A nanobody against an HPt domain-containing protein from Psychrosphaera

The surface that this nanobody covers is mostly helical, with a little loop, and mixes nonpolar side chains with polar and acidic ones. It belongs to an HPt domain-containing protein from Psychrosphaera. All structures and binding outcomes described here are computer predictions, and none has been measured.

Target sequence: MTIAALQSIDGLDLKTGLTNCMDDEQLYKDVISMFVIQLDQDIPMVRQFYNTQDWIGLGKACHGIKGAAASVGAHIVQDASAELEKAGKENNGDVINSQFEQYIVLLESFKAQISAAI

Starting nanobody: QVQLQESGGGLVMTGGSLRLSCAVSGRTLDLLFIAWFRQAPGKEREFVSGMLWLTGRTYSADSVKDRFTISRDKTKNTVYLQMNSLKPEDTAVYYCAAFDFFSGGPIGKISAYAYWGQGTQVTVSS

In silico complex, binder last:
Amino acid sequence: MTIAALQSIDGLDLKTGLTNCMDDEQLYKDVISMFVIQLDQDIPMVRQFYNTQDWIGLGKACHGIKGAAASVGAHIVQDASAELEKAGKENNGDVINSQFEQYIVLLESFKAQISAAI
Amino acid sequence: QVQLQESGGGLVMTGGSLRLSCAVSGRTLDLLFIAWFRQAPGKEREFVSGMLWLTGRTYSADSVKDRFTISRDKTKNTVYLQMNSLKPEDTAVYYCAAFDFFSGGPIGKISAYAYWGQGTQVTVSS
Repeated sequence: MTIAALQSIDGLDLKTGLTNCMDDEQLYKDVISMFVIQLDQDIPMVRQFYNTQDWIGLGKACHGIKGAAASVGAHIVQDASAELEKAGKENNGDVINSQFEQYIVLLESFKAQISAAI
Repeated sequence: QVQLQESGGGLVMTGGSLRLSCAVSGRTLDLLFIAWFRQAPGKEREFVSGMLWLTGRTYSADSVKDRFTISRDKTKNTVYLQMNSLKPEDTAVYYCAAFDFFSGGPIGKISAYAYWGQGTQVTVSS
């Protein structure tokens, strides 16, 4: 299986992701597979932080998602995670409340699209 | 935070073998890429071989992949670099480094590696 199927995913910069992985396609496949595993674990955790209004915890979780997204070239996830990381550090529940559901939809969409392509 | 301690360097004749060790401590290794880099005199530090700790899958630079093997001991949290058929051009300081996928940065850039050992000298004589 090649990485060609990943090219159809909007917001995933494959060239950047491959460059980040030393232009090694197998390494990139492994890293983006780890990203899927991470999202599967992190989405419930982010929901729990949100439901308990633990904005600092939510921000820390988003920091990790931001880093993983940067590594694979998922710039839309990276940018959204950075906004929630900042809001979490500032204890800004208004920003978090306004963005939370669309953030979860974004994460689930990326998880599903990547899983289908690999 | 992660702490890395290299050992096993030394002087060896051309054609010889050495095994380097990198003991890793400080947190769980599951989300780390553990890599060996080397720096010869007057040269830039370069990637040698690395491993995704979680899967055990390994990656080696083309120049060494048929001579060097990276492995791990999960019970000792230790990564090994077995270096066979050594050549004078393998002479370098060898560094163990760790990249955390979830703290950020590209895996292919030296600047993204937040955790480095002190280095161990390997000298291959003719």

Residues are numbered sequentially along each chain, without an antibody numbering scheme. At the outset, the binder's CDR2 lies against target Q26, L27, D30 and M34. Its CDR3 reaches from target N20 and C21 across V31, M34 and Q38 to G64, A68 and S71, while framework residue F47 rests on target M22. Every change is made in the binder, and each variant is compared with the working design, the best one so far.

1. Where R57Y is made, the binder's predicted affinity climbs. In CDR2, R57 forms a salt bridge with target D30 and lies against Q26. The tyrosine instead hydrogen-bonds to target D24 and covers D24, Q26 and L27, while binder T55 takes up a hydrogen bond to D30 and binder Y59 gives one up. A ring with a polar tip plausibly suits this border between leucine and aspartate. R57Y enters the working design.

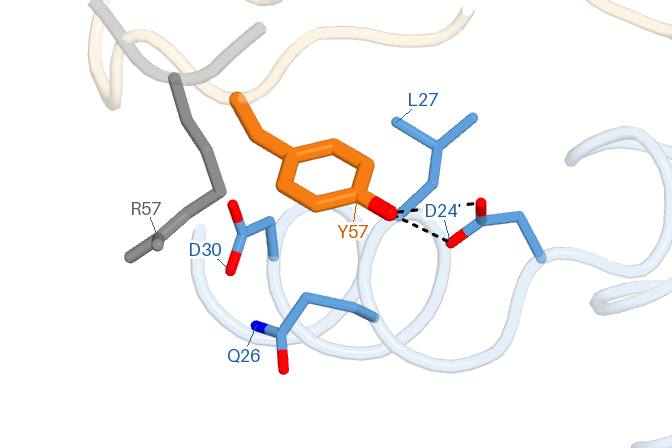
R57Y beside target D24, Q26, L27 and D30, with the old side chain gray, the new one orange and the target's residues blue. In every panel, a dashed line is a polar contact in that particular model; the text counts only contacts that most of the models share.

2. K109D has no appreciable consequence for predicted complex formation. Neither the lysine nor the aspartate keeps a steady contact with the target, which probably explains why this CDR3 position tolerates a charge reversal. The working design retains K109.

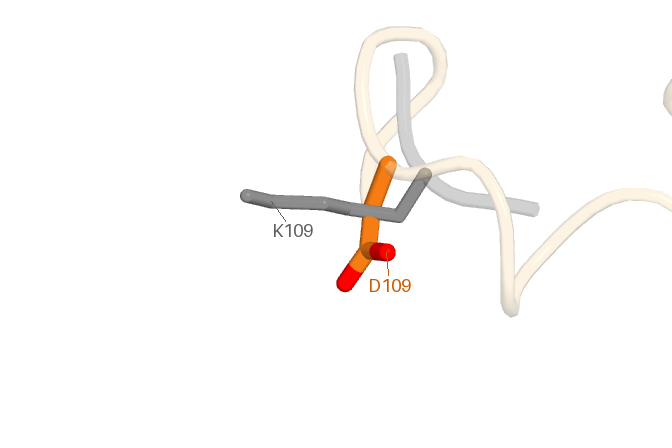
K109D, with no target residue near enough to be drawn.

3. Versus the working design, L54S + T55S + G108D is predicted to be a far weaker binder. In CDR2, S54 only grazes target M34, as the leucine does, and S55 keeps the hydrogen bond to D30 but loses the threonine's packing. In CDR3, D108 settles against target M22, and F101 loses M34 and F35. Reduced nonpolar contact and a charge beside methionine may both contribute, but the changes cannot be separated. None is kept.

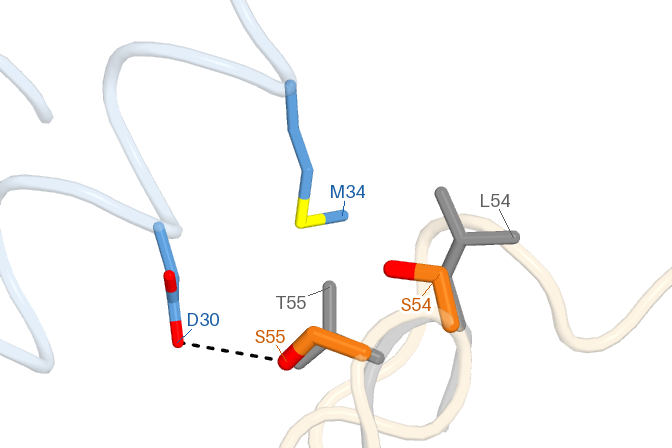
T55S and L54S with target D30 and M34.

4. L31Q, in CDR1, has a neutral influence on predicted binding. The leucine brushes target M34 and Q38, and the glutamine brushes only M34. So marginal a contact apparently leaves little to choose between a nonpolar and a polar side chain. L31 stays in the working design.

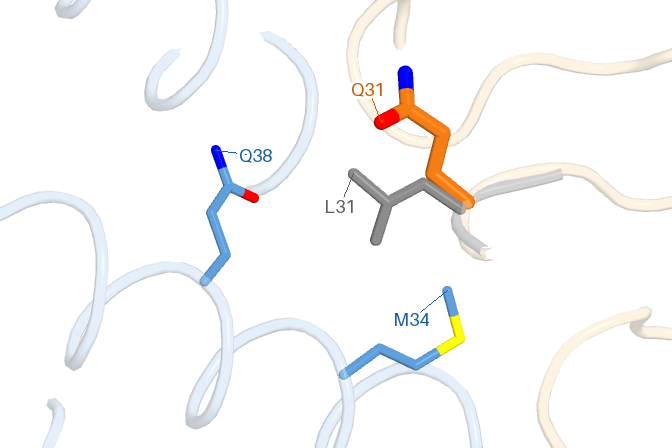
L31Q near target M34 and Q38.

5. With L52S, computed affinity slips. L52 in CDR2 sits on target L27, D30, V31 and M34, a largely nonpolar helical patch, whereas serine hardly reaches D30 and M34. Binder F101 gains a backbone hydrogen bond to target A68 but loses F35. The likely cost is the removal of a well-fitting hydrophobic group, and the leucine is retained.

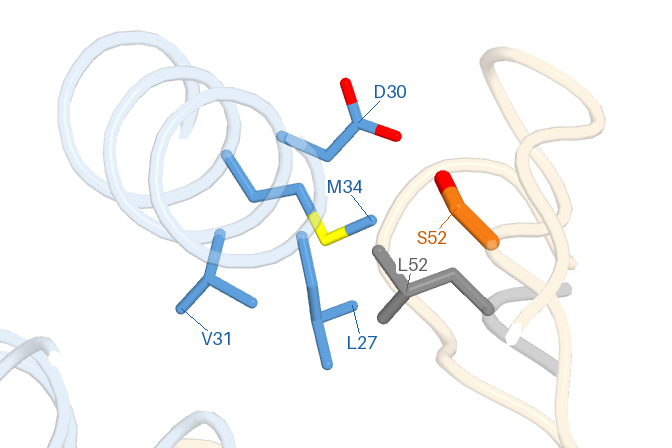
L52S facing target L27, D30, V31 and M34.

6. For Y57F + Y59H + G108D, the predicted consequence for complex formation is a large loss. F57 still lies on target D24 and L27 but lacks the hydroxyl that bonds to D24. H59, also in CDR2, gives up the tyrosine's packing on M22 and D24, and D108 only skims M22. The binder shifts, with F47 leaving target M22 and L52 leaving L27 and D30. G108D is shared with variant 3, which makes it suspect without establishing its role. The set is dropped.

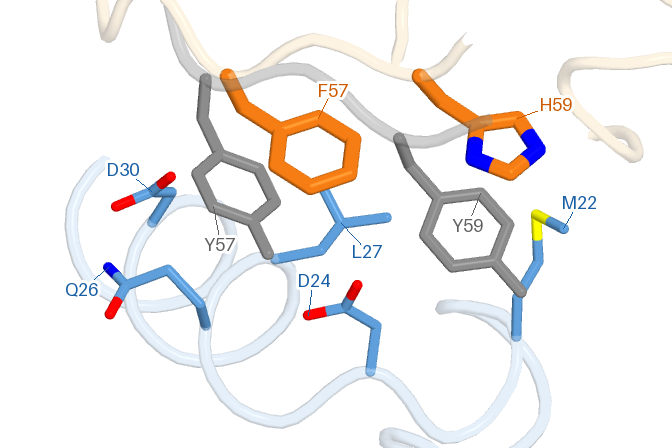
Y57F and Y59H with target M22, D24, Q26, L27 and D30.

7. Compared with the working design, L31N + I107Y is probably the stronger binder in the model. N31 remains at the fringe of target M34. In CDR3, Y107 preserves the isoleucine's backbone hydrogen bond to target N20 and adds packing on C21 and V31. The larger ring is the more plausible source of the gain, given the indifference of position 31 in variant 4, though it is not tested alone. Both changes are carried forward.

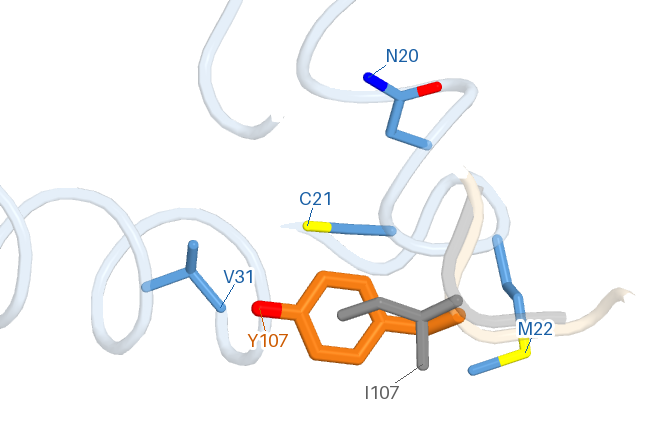
I107Y among target N20, C21, M22 and V31.

8. L52M + Y57N, both in CDR2, disfavors predicted binding. M52 touches target D30 but loses the leucine's contacts with L27, V31 and M34. N57 hydrogen-bonds to D30 and abandons the D24, Q26 and L27 surface, while binder T55 loses its own bond to D30. The new polar contact seemingly fails to repay the lost packing, and neither change is adopted.

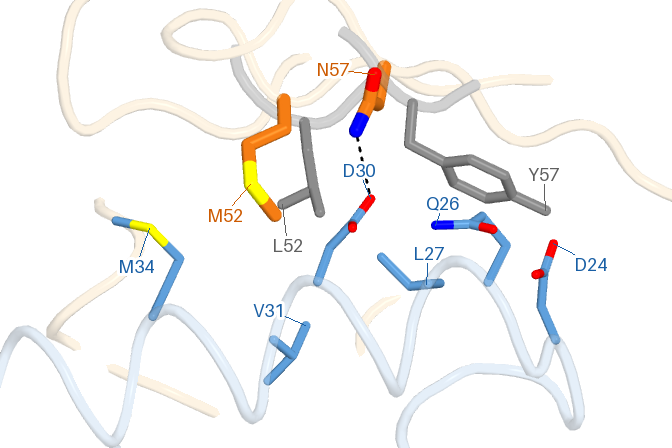
L52M and Y57N with target D24, Q26, L27, D30, V31 and M34.

9. Where L52R is made, predicted affinity falls steeply. The model finds no reliable placement for the binder, so there are no new contacts to interpret. Although target D30 is nearby, a long, charged side chain is presumably a poor match for the space that leucine fills against L27, V31 and M34. The working design keeps L52.

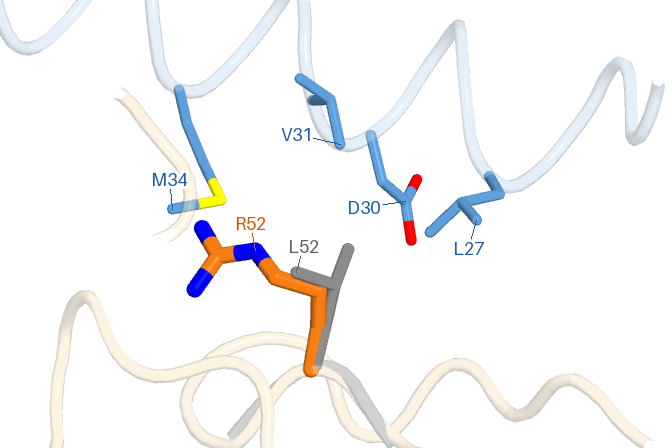
L52R laid onto the earlier design's pose, beside target L27, D30, V31 and M34.

10. Y59V + F101W + F102S brings a predicted gain in complex formation. In CDR3, W101 keeps the phenylalanine's contacts with target V31, M34, F35 and A68, extends to Q38 and S71, and hydrogen-bonds to S71 through its backbone. S102 relinquishes Q38 and G64 but lies against A68 and forms a backbone hydrogen bond with it. V59 retains target M22 and D24 and adds L27. A broad indole with a small neighbour may fit these helices better than two phenyl rings, although the credit belongs to the set. All three changes join the working design.

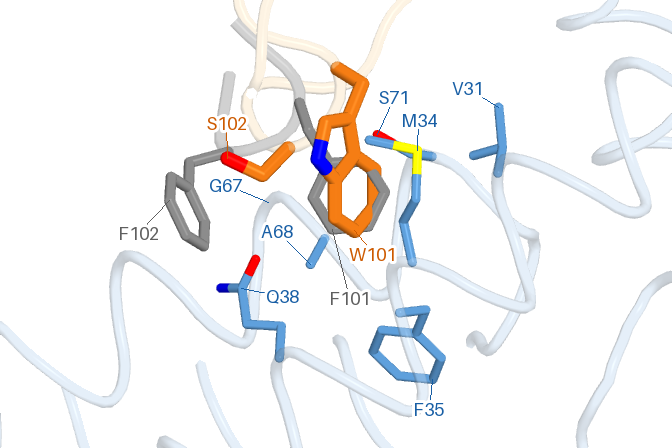
F101W and F102S with target V31, M34, F35, Q38, G67, A68 and S71.

11. Against the working design, G104S is predicted to be an equally good binder. The glycine in CDR3 makes a backbone hydrogen bond to target S71, and serine exchanges this for packing on A70 and S71. The trade appears to be even, and G104 remains.

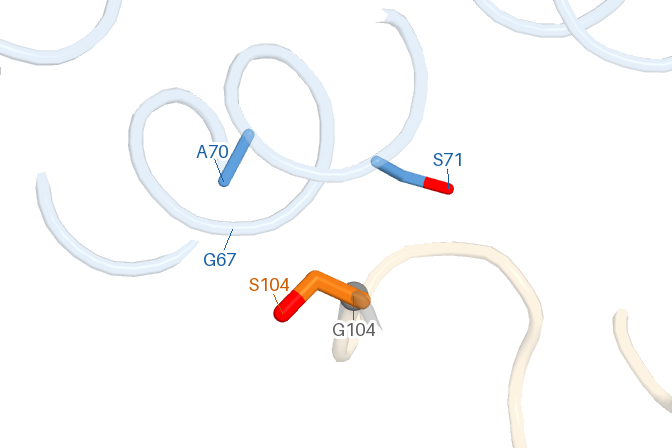
G104S near target G67, A70 and S71.

12. L52R + L54K, within CDR2, strongly disfavors predicted binding. The two leucines share target M34, with L52 also covering L27, D30 and V31. Once both are positively charged, no dependable complex emerges. L52R alone has this effect in variant 9, so nothing separate can be concluded about L54K. Both are discarded.

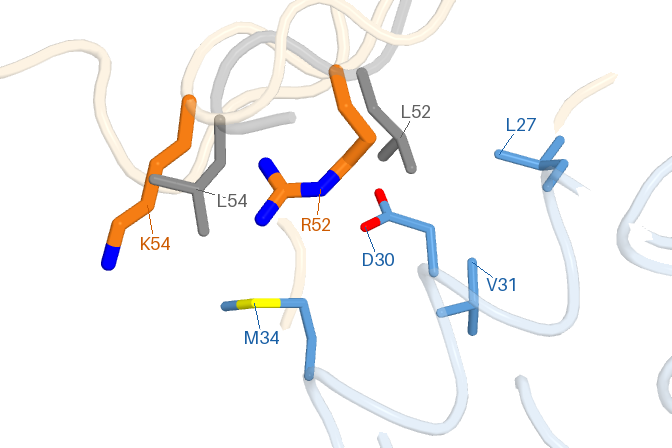
L52R and L54K with target L27, D30, V31 and M34.

13. When G104L is introduced, modelled affinity drops. The leucine touches target A70, and the backbone hydrogen bond to S71 passes from position 104 to binder S103. These contacts do not clearly explain the loss. Since serine is tolerated here, the turn of the loop may simply have room only for a small side chain. The glycine is kept.

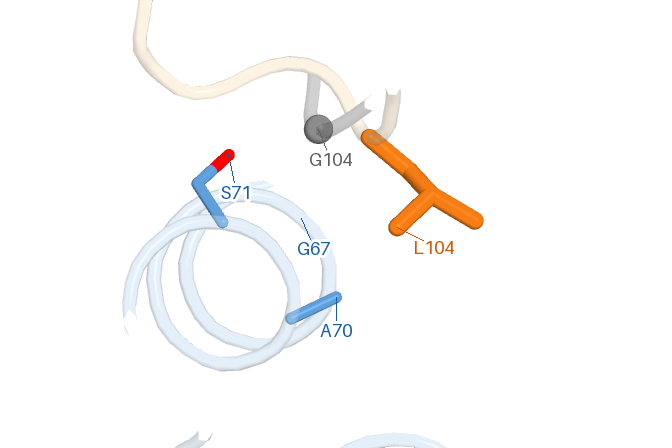
G104L near target G67, A70 and S71.

14. The predicted consequence of L52G + W101F + S102F for complex formation is a large loss. G52 has no lasting contact with the target, and F101 keeps only V31 of the tryptophan's broad footprint. F102 reaches target M34 and Q38 but forfeits the backbone bond to A68. Stripping packing from CDR2 and CDR3 together probably accounts for the severity. The working design is unchanged.

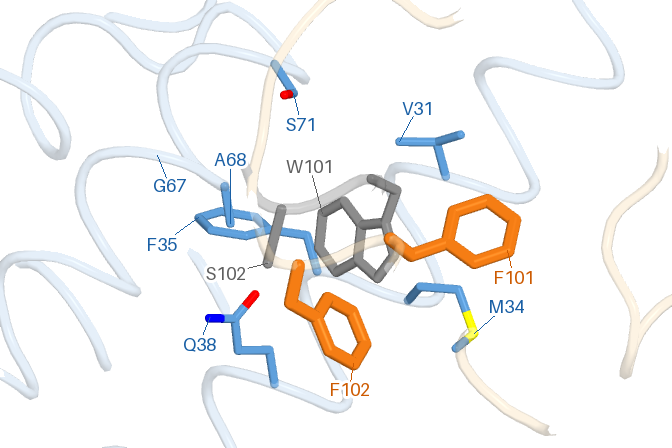
W101F and S102F with target V31, M34, F35, Q38, G67, A68 and S71.

15. Relative to the working design, W101F + S102F + S103N is predicted to be the weaker binder. F101 holds target M34, A68 and the backbone bond to S71, but loses V31, F35 and Q38. F102 moves onto Q38 and G64 at the expense of A68, and N103, like the serine, is peripheral. The smaller loss than in variant 14 is consistent with L52 being intact here. These changes are set aside.

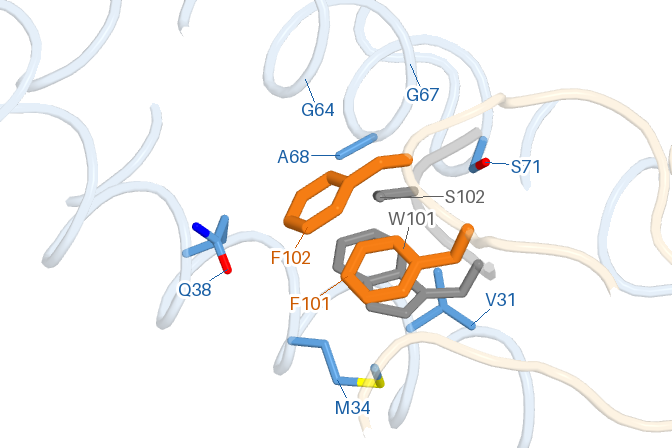
W101F and S102F with target V31, M34, Q38, G64, G67, A68 and S71.

16. Y57R + W101F + Y107I, spanning CDR2 and CDR3, disfavors predicted binding. R57 restores the salt bridge to target D30 in place of the hydrogen bond to D24. The packing at position 101 shrinks to V31, and I107 keeps N20, C21 and M22 but loses L27. Binder S102 also comes away from A68. The smaller CDR3 side chains offer a plausible explanation, though no change is isolated. None is carried forward.

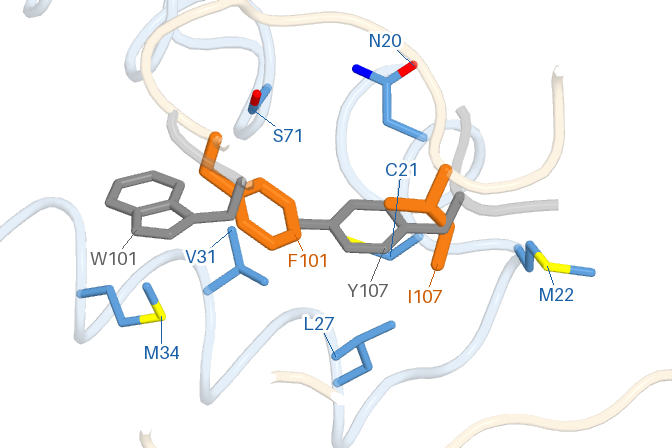
W101F and Y107I with target N20, C21, M22, L27, V31, M34 and S71.

17. Where G105N + P106Q is made, predicted affinity is about preserved. The original CDR3 residues only brush target N20, whereas N105 lies on C21 and V31, and Q106 rests on M22 and hydrogen-bonds to the backbone of T19. Meanwhile binder F47 and V59 lose M22, so the new contacts may merely displace old ones. The working design keeps G105 and P106.

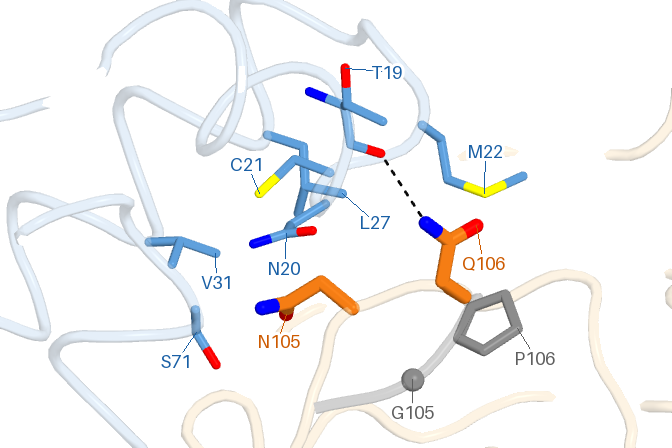
G105N and P106Q with target T19, N20, C21, M22, L27, V31 and S71, the old binder laid onto the new pose.

18. T55Q + Y57R + S102L yields a predicted gain in complex formation. Q55 leaves target D30 for M34, while R57 gives up D24, forms the salt bridge with D30 and stays on Q26 and L27. L102 trades the backbone bond to A68 for packing on Q38, and binder Y107 regains V31. Arginine fares less well than tyrosine in variant 1, so its value here may depend on its neighbours, or the gain may come from the other changes. All three are adopted.

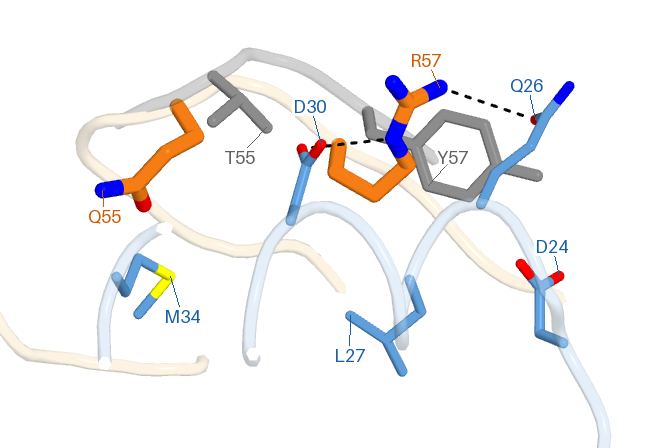
Y57R and T55Q with target D24, Q26, L27, D30 and M34.

Variant 18 is the best design overall. It differs from the start by L31N + T55Q + Y59V + F101W + F102L + I107Y, has a confidently modelled interface, and is predicted to bind far better.

Final nanobody: QVQLQESGGGLVMTGGSLRLSCAVSGRTLDNLFIAWFRQAPGKEREFVSGMLWLQGRTVSADSVKDRFTISRDKTKNTVYLQMNSLKPEDTAVYYCAAFDWLSGGPYGKISAYAYWGQGTQVTVSS

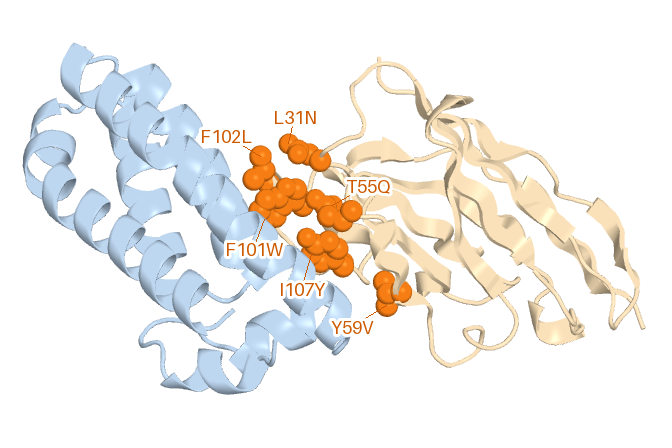
The whole final complex, with the target pale blue, the binder pale orange and the side chains that differ from the start as orange spheres.

On this target, the predictions favor close coverage of the nonpolar patch formed by L27, V31, M34 and F35. Leucine at binder position 52 has the firmest support, since serine and arginine each lower predicted affinity on their own. Large aromatic residues are favored in CDR3, although their evidence comes from combined changes: W101 spans target V31, M34, F35, Q38 and A68, and Y107 covers C21, L27 and V31 while its backbone bonds to N20.

Around this core, binder F47 and V59 supply nonpolar contact with target M22, Q55 lies on M34, and L102 on Q38. Position 57 suits a large side chain that covers target Q26 and L27 and offers a polar tip to an aspartate, either tyrosine to D24 or, in the final setting, arginine to D30. Binder positions 31 and 109 appear permissive. The predictions argue against shrinking or charging position 52 and against bulk at 104. Less certainly, they also disfavor returning W101 to phenylalanine and placing aspartate at 108.